Designing a minibinder for a Bacteroidota HEAT repeat protein

The target is a HEAT repeat domain-containing protein from Bacteroidota, possibly one domain of a longer chain. Its site combines hydrophobic and charged residues from several helices with loops that include the start of the chain.

Target sequence: MRFFCSSCWNEIAQDTKVCPSCGADIAVLDASSFDEKIMRAFHHPDPQTVRRAVFISGEKQIPQAKEPLIELLKNTKDPYLQEEILKALCHYDDPSLVNIVQPYSLAPYSLIVRITAGNYIRKFLNQK

Starting binder sequence: GVLMEQRRATDANGRPVWEVTFTDLDEPNPADRVSGTIYVPADDSDEPDDTEVDKFAAVLGVRR

The predicted pose of the binder on its target:
């Protein structure tokens, strides 16, 4: 099993107490709340890890993650991450996000992103 | 701490996956415990991609 610092994401030894790369206290990082740990991973260098953290935050509707998810959506060009963020935001069931999501239903975004955004928008067109 | 459990499962397309569930045990009341699940591709090789699981285990502070 490989071990990583959850502040700088560099590989560390199993029993590391203080990250040799960034100086973070590993026990302090591990004491963070589940939600805080998930949101910290939005900045992970591995795109798959970021997408997995985004997925969990949507499934759990982490209250503090909505605004970080919107910011992440605006700052990424990765269509797989764009898709995952749009799906996660959909779980919040928040019609006020339609204006933020609507541009993603149009060119030049990839087909899967446009479909996902369109499904989001149509969901709220059927609500009264 | 965080409990990590994994089992072999099948995705919606019939492809094998590892279903890896993380449960925050710091909450003593089981009804209030927070959990999250990730899905990691499983193939017919004898080895899952342990790096993907290990990276996410590090997010949640699993040290075993």
């Amino acid at each position: 099993m490989r071990f990583f610092c959850s502040s700088c994401w560099n590989e560390i030894a199993q029993d590391t107490k203080v990250c040799p790369s960034c100086g973070a206290d590993i026990a302090v990082l591990d004491a963070s709340s589940f939600d805080e740990k998930i949101m910290r991973a939005f900045h992970h260098p591995d795109p798959q890890t970021v997408r997995r953290a985004v997925f969990i935050s949507g499934e759990k509707q982490i209250p503090q993650a909505k605004e970080p998810l919107i910011e992440l959506l605006k700052n990424t060009k990765d269509p797989y991450l764009q898709e995952e963020i749009l799906k996660a935001l959909c779980h919040y069931d928040d019609p006020s996000l339609v204006n933020i999501v609507q541009p993603y239903s149009l060119a030049p975004y990839s087909l899967i992103v446009r479909i996902t955004a369109g499904n989001y928008i149509r969901k709220f067109l059927n609500q009264k | 701490g965080v409990l990590m459990e994994q089992r072999r499962a099948t995705d919606a397309n019939g492809r094998p996956v590892w279903e890896v569930t993380f449960t925050d045990l710091d909450e003593p009341n089981p009804a209030d415990r927070v959990s999250g699940t990730i899905y990691v591709p499983a193939d017919d090789s004898d080895e899952p991609d342990d790096t993907e699981v290990d990276k996410f285990a590090a997010v949640l502070g699993v040290r075993r």

The 64-residue binder meets the site mainly with its helix and third strand. Each mutant is made from, and compared with, the best design so far, called the template. All structures and outcomes here are computed predictions, and real binding may differ.

1. What does F22M do to the binder's second strand, where F22 only grazes target F34? Result: The mutant scores far below the template, and the model cannot place it reliably on the target. So faint a contact hardly explains this; the aromatic ring may instead support the binder's own fold.

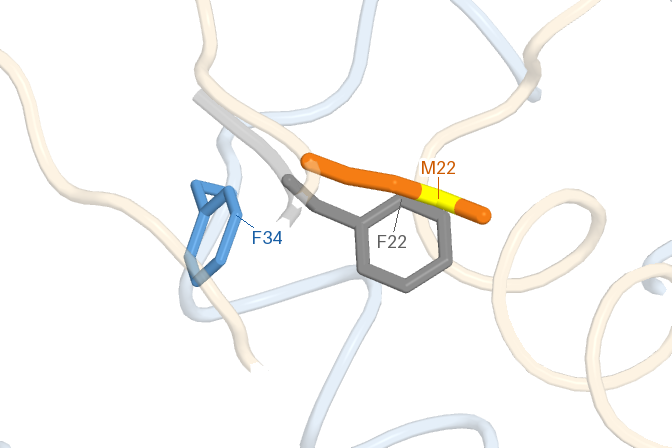
F22M overlaid on the template's pose near target F34, with the old side chain gray, the new one orange and target residues blue, as in all close-ups. Dashes in these pictures mark polar contacts in a single prediction; only those that persist from model to model count as bonds in the text.

2. How does V40Y fare in the third strand, where V40 lightly brushes target R52? Result: It underperforms in silico. The tyrosine rests against R52, but binder V34, Y39 and K55 lose contact with target F34, F55 and H44, respectively. The larger ring may gain its contact by shifting the rest of the interface.

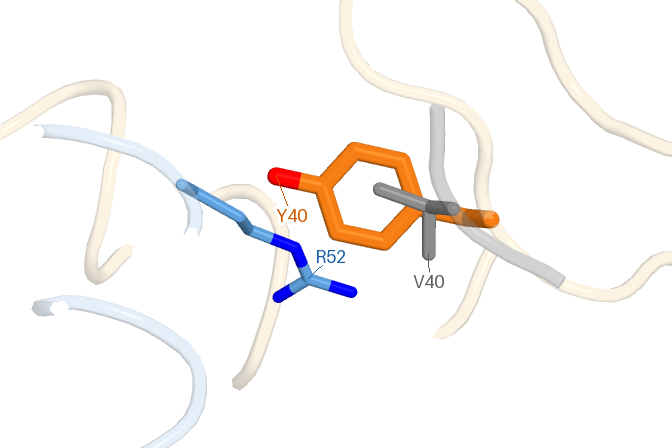
V40Y beside target R52.

3. What follows from D54V in the binder's helix, where D54 lies against target M1 and R2 and hydrogen-bonds to the R2 backbone? Result: Predicted binding is reduced, and the binder's placement becomes uncertain. A valine side chain cannot form that hydrogen bond, which probably helps secure the start of the target chain.

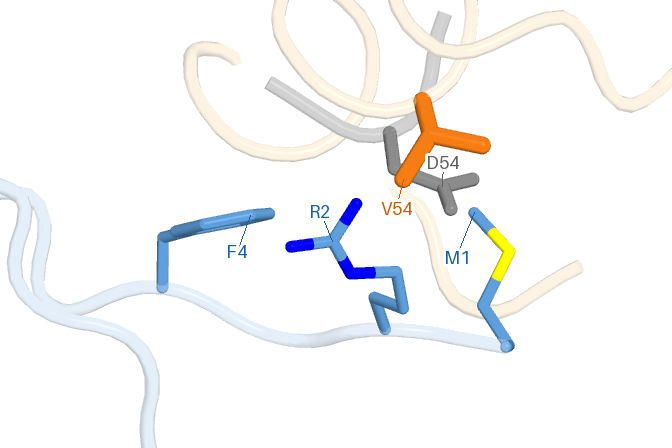
D54V with target M1, R2 and F4.

4. What is the effect of V59I, at a helix position nestled against target W9 and A41? Result: The mutation is expected to hurt greatly, and no dependable binding arrangement emerges. Isoleucine is only one carbon larger and also hydrophobic, which suggests a space with little room to spare.

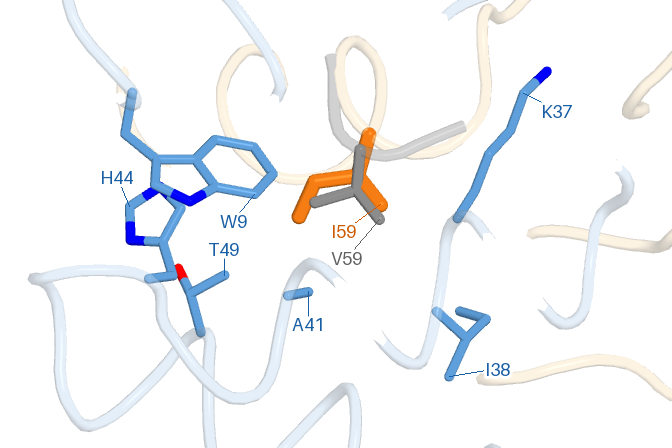
V59I among target W9, K37, I38, A41, H44 and T49.

5. How does L60A compare, given that binder L60 contacts target F34, K37 and I38 and makes a backbone hydrogen bond to K37? Result: It scores far below the template, with no trustworthy model of the complex. Alanine retains the backbone, so the likely cause is the loss of leucine's hydrophobic bulk.

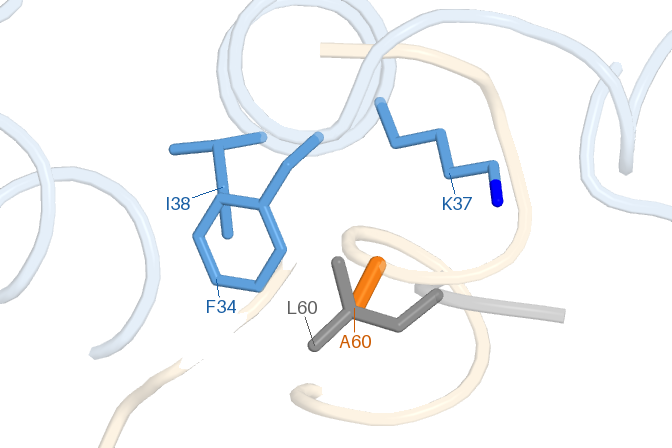
L60A overlaid on the template's pose, with target F34, K37 and I38.

6. What happens with F56L, where the binder's helix sets a phenyl ring among target I38, T49, R52, A53 and I56? Result: Predicted binding is sharply reduced, and the docking is unreliable. Leucine is hydrophobic too, but probably lacks the size and flat shape to fill this pocket.

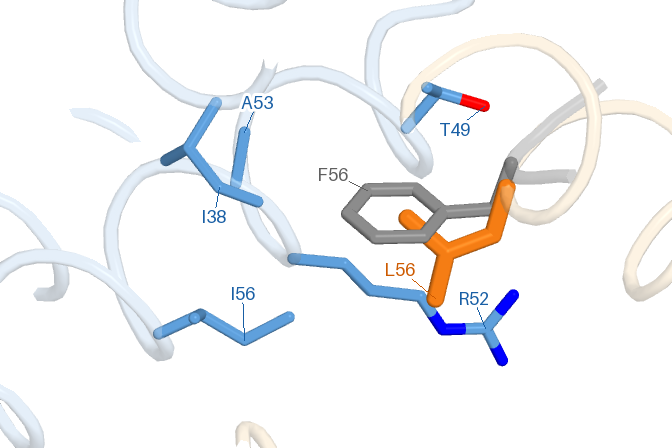
F56L with target I38, T49, R52, A53 and I56.

7. And what of F56Y, which adds a hydroxyl to the ring in that same pocket? Result: This mutant also badly underperforms in silico and has no well-defined position on the target. The hydroxyl may clash or be buried without a partner. Together, the two substitutions suggest a pocket closely matched to phenylalanine.

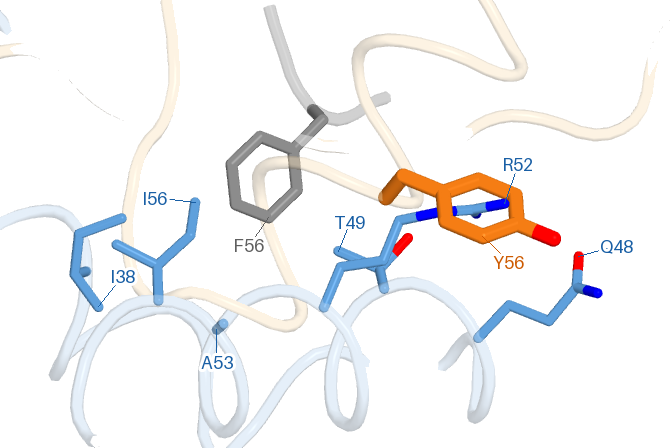
F56Y overlaid on the template's pose, amid target I38, Q48, T49, R52, A53 and I56.

8. What comes of G61Y, just past the binder's helix, where G61 makes only glancing contact with target D30? Result: The mutant scores far below the template, and the model is unsure where it binds. Glycine may allow a backbone turn that tyrosine resists, or the ring may simply not fit.

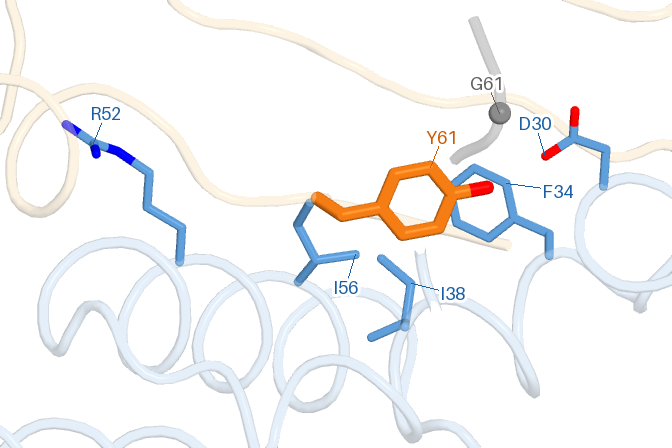
G61Y overlaid on the template's pose, near target D30, F34, I38, R52 and I56.

9. How does K55R affect the helix, where binder K55 touches target F4 and H44 and forms a salt bridge with D46? Result: Predicted binding is improved, and this mutant becomes the template. Arginine keeps the same partners, and its broad, flat charged group may engage them better. Elsewhere, binder D24 gains a salt bridge with target K60, while binder V34 and T51 settle against target E59 and R2. Binder V34, I38 and Y39 lose contact with target F34, I56 and F55, so the benefit may partly reflect a wider adjustment.

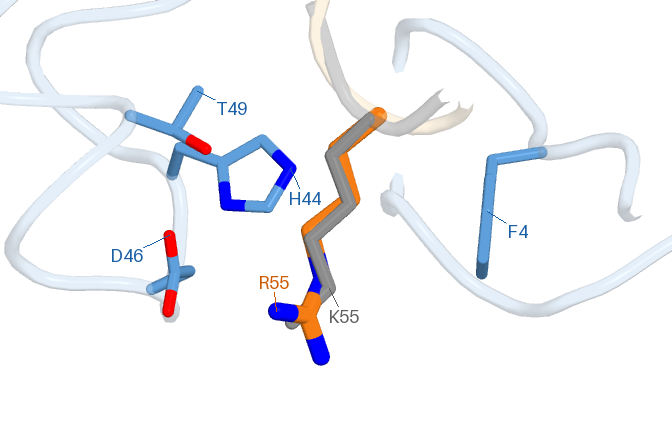
K55R with target F4, H44, D46 and T49.

10. What does D54Q do in place of the aspartate that touches target M1 and R2 and bonds to the R2 backbone? Result: It is expected to hurt. Glutamine only skims target M1, R2 and F4, the hydrogen bond is gone, and binder T51 no longer nestles against R2. Polarity alone seems insufficient; aspartate's short reach and negative charge may both matter.

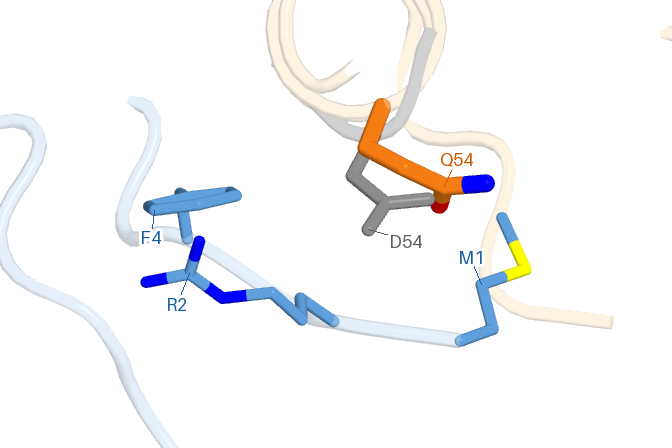
D54Q with target M1, R2 and F4.

11. How does I38E fare in the binder's third strand, where I38 leans on target R52? Result: The mutant scores far below the template and cannot be docked with confidence. Although glutamate could in principle pair with arginine, this position probably needs a nonpolar side chain, whether to cover R52's hydrocarbon stem or to support the binder's fold.

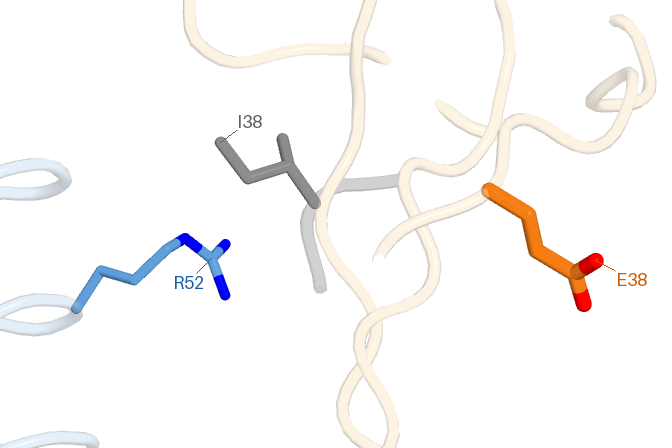
I38E overlaid on the template's pose, beside target R52.

12. What is the effect of G36L in the same strand, where G36 scarcely reaches target I56? Result: The mutant outperforms the template in silico and replaces it, carrying K55R along. Leucine lies against target R52 and F55, probably filling space that glycine leaves empty. Binder V34 gains contact with target I56, and binder F56 trades that residue for target I38 and A53. Binder T51 loses its close packing with target R2.

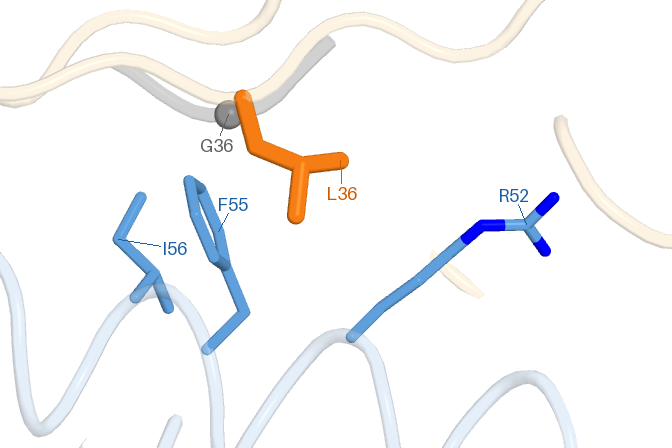
G36L with target R52, F55 and I56.

13. How does D54V behave on this template, where D54 still contacts target M1 and R2 and bonds to the R2 backbone? Result: Predicted binding is greatly reduced. Valine touches target R2 and F4 but makes no hydrogen bond. Binder T51 also loses its hydrogen bond to R2, binder R55 and E52 part from target F4 and Q48, and binder D24 approaches the like-charged target D35. Aspartate again appears to anchor the surrounding contacts.

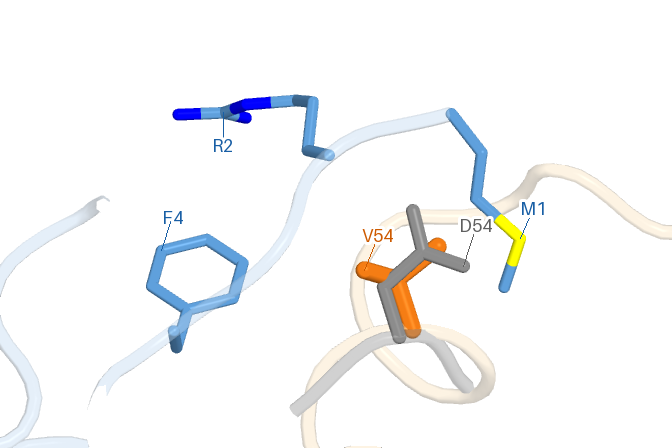
D54V with target M1, R2 and F4.

14. What about I38L, another substitution for the binder isoleucine resting on target R52? Result: Predicted binding is essentially unchanged, and the template keeps isoleucine. Leucine maintains the R52 contact, while binder F56 picks up target T49. Set beside I38E, this suggests that hydrophobic character matters more here than exact branching.

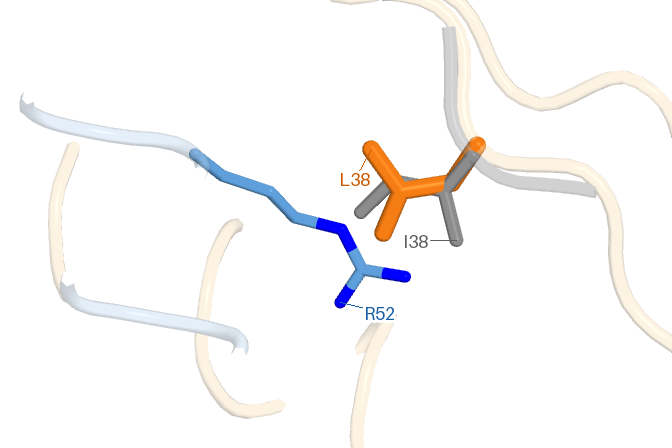
I38L beside target R52.

15. What does D50N do in the loop before the binder's helix, where D50 has no lasting contact with the target? Result: It scores about level with the template and is not kept. Asparagine also stays clear of the target, so the charge here probably matters little. Binder F56 gains target T49, and binder E52 loses target Q48.

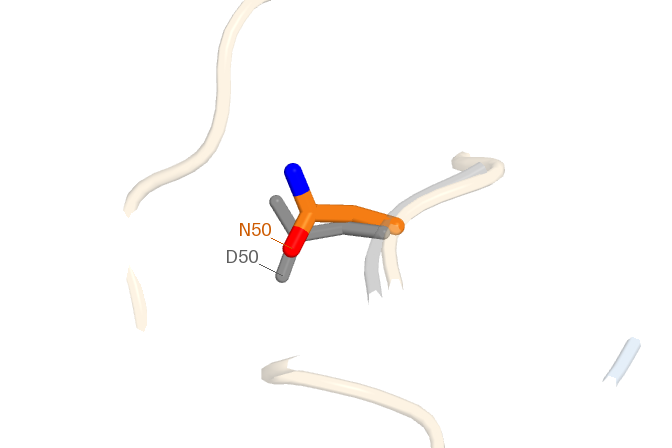
D50N, with no target residue close enough to be drawn.

16. How does R63Y compare in the binder's tail, where R63 forms a salt bridge with target D30? Result: It performs about the same in silico, so arginine stays. Tyrosine hydrogen-bonds to D30 and lies against target M1 and F3, while binder F56 loses contact with target I38. The gains and losses may roughly cancel.

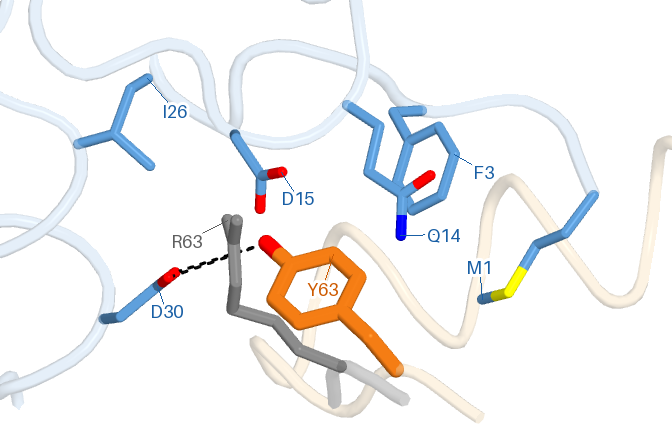
R63Y with target M1, F3, Q14, D15, I26 and D30.

17. What follows from A58T in the helix, where binder A58 sits against target F4? Result: The mutation is expected to hurt and is not adopted. Threonine reaches target F4, S6 and W9, and binder L36 gains target I56. However, binder D26 loses its hydrogen bond to the target F34 backbone, and binder V34 and F56 part from target I56 and I38. The branched side chain may nudge the binder out of position or suit the helix less well.

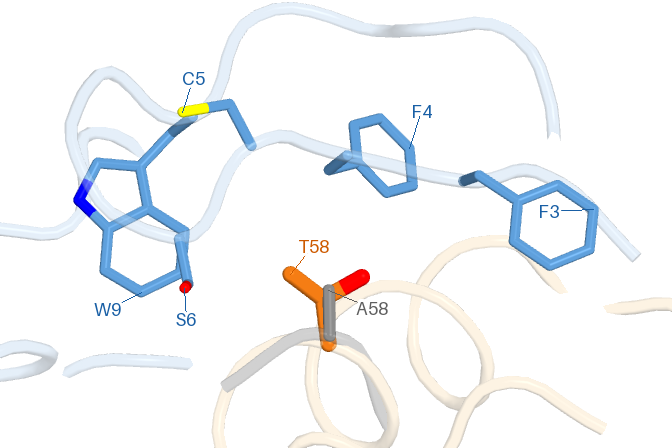
A58T with target F3, F4, C5, S6 and W9.

The best design overall is mutant 12, which combines K55R and G36L. It scores far above the starting binder, and its interface is predicted with confidence.

Final binder sequence: GVLMEQRRATDANGRPVWEVTFTDLDEPNPADRVSLTIYVPADDSDEPDDTEVDRFAAVLGVRR

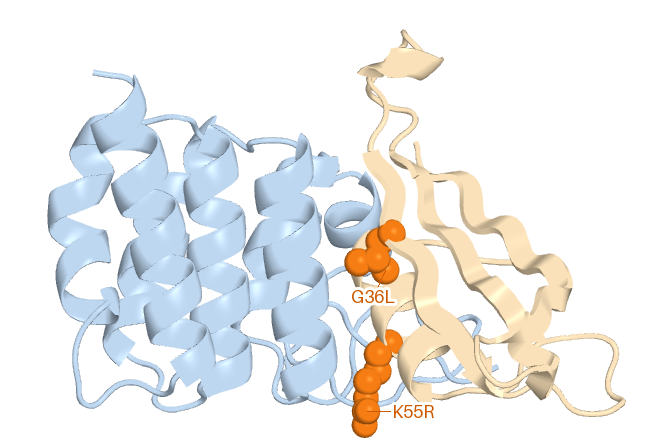
The final complex, with the target pale blue, the binder pale orange and the mutated side chains as orange spheres.

What does this target want from a binder? The predictions favor a closely fitted hydrophobic face on the binder's helix: F56 among target I38, R52 and A53, V59 against target W9 and A41, L60 against target F34 and I38, and a small A58 beside target F4. Alongside it, they favor D54 hydrogen-bonded to the target R2 backbone and arginine at position 55 paired with target D46.

On the binder's third strand, the preference is for leucine at 36, covering target R52 and F55, and isoleucine or leucine at 38. Binder position 50 tolerates asparagine, and position 63 can meet target D30 with either arginine or tyrosine.

The predictions disfavor resizing the helix's hydrophobic side chains, replacing D54 with valine or glutamine, and putting a negative charge at binder position 38. They also favor retaining binder F22, V40 and G61, despite their faint contacts. An added contact is not in itself a predicted gain, especially when others are lost elsewhere.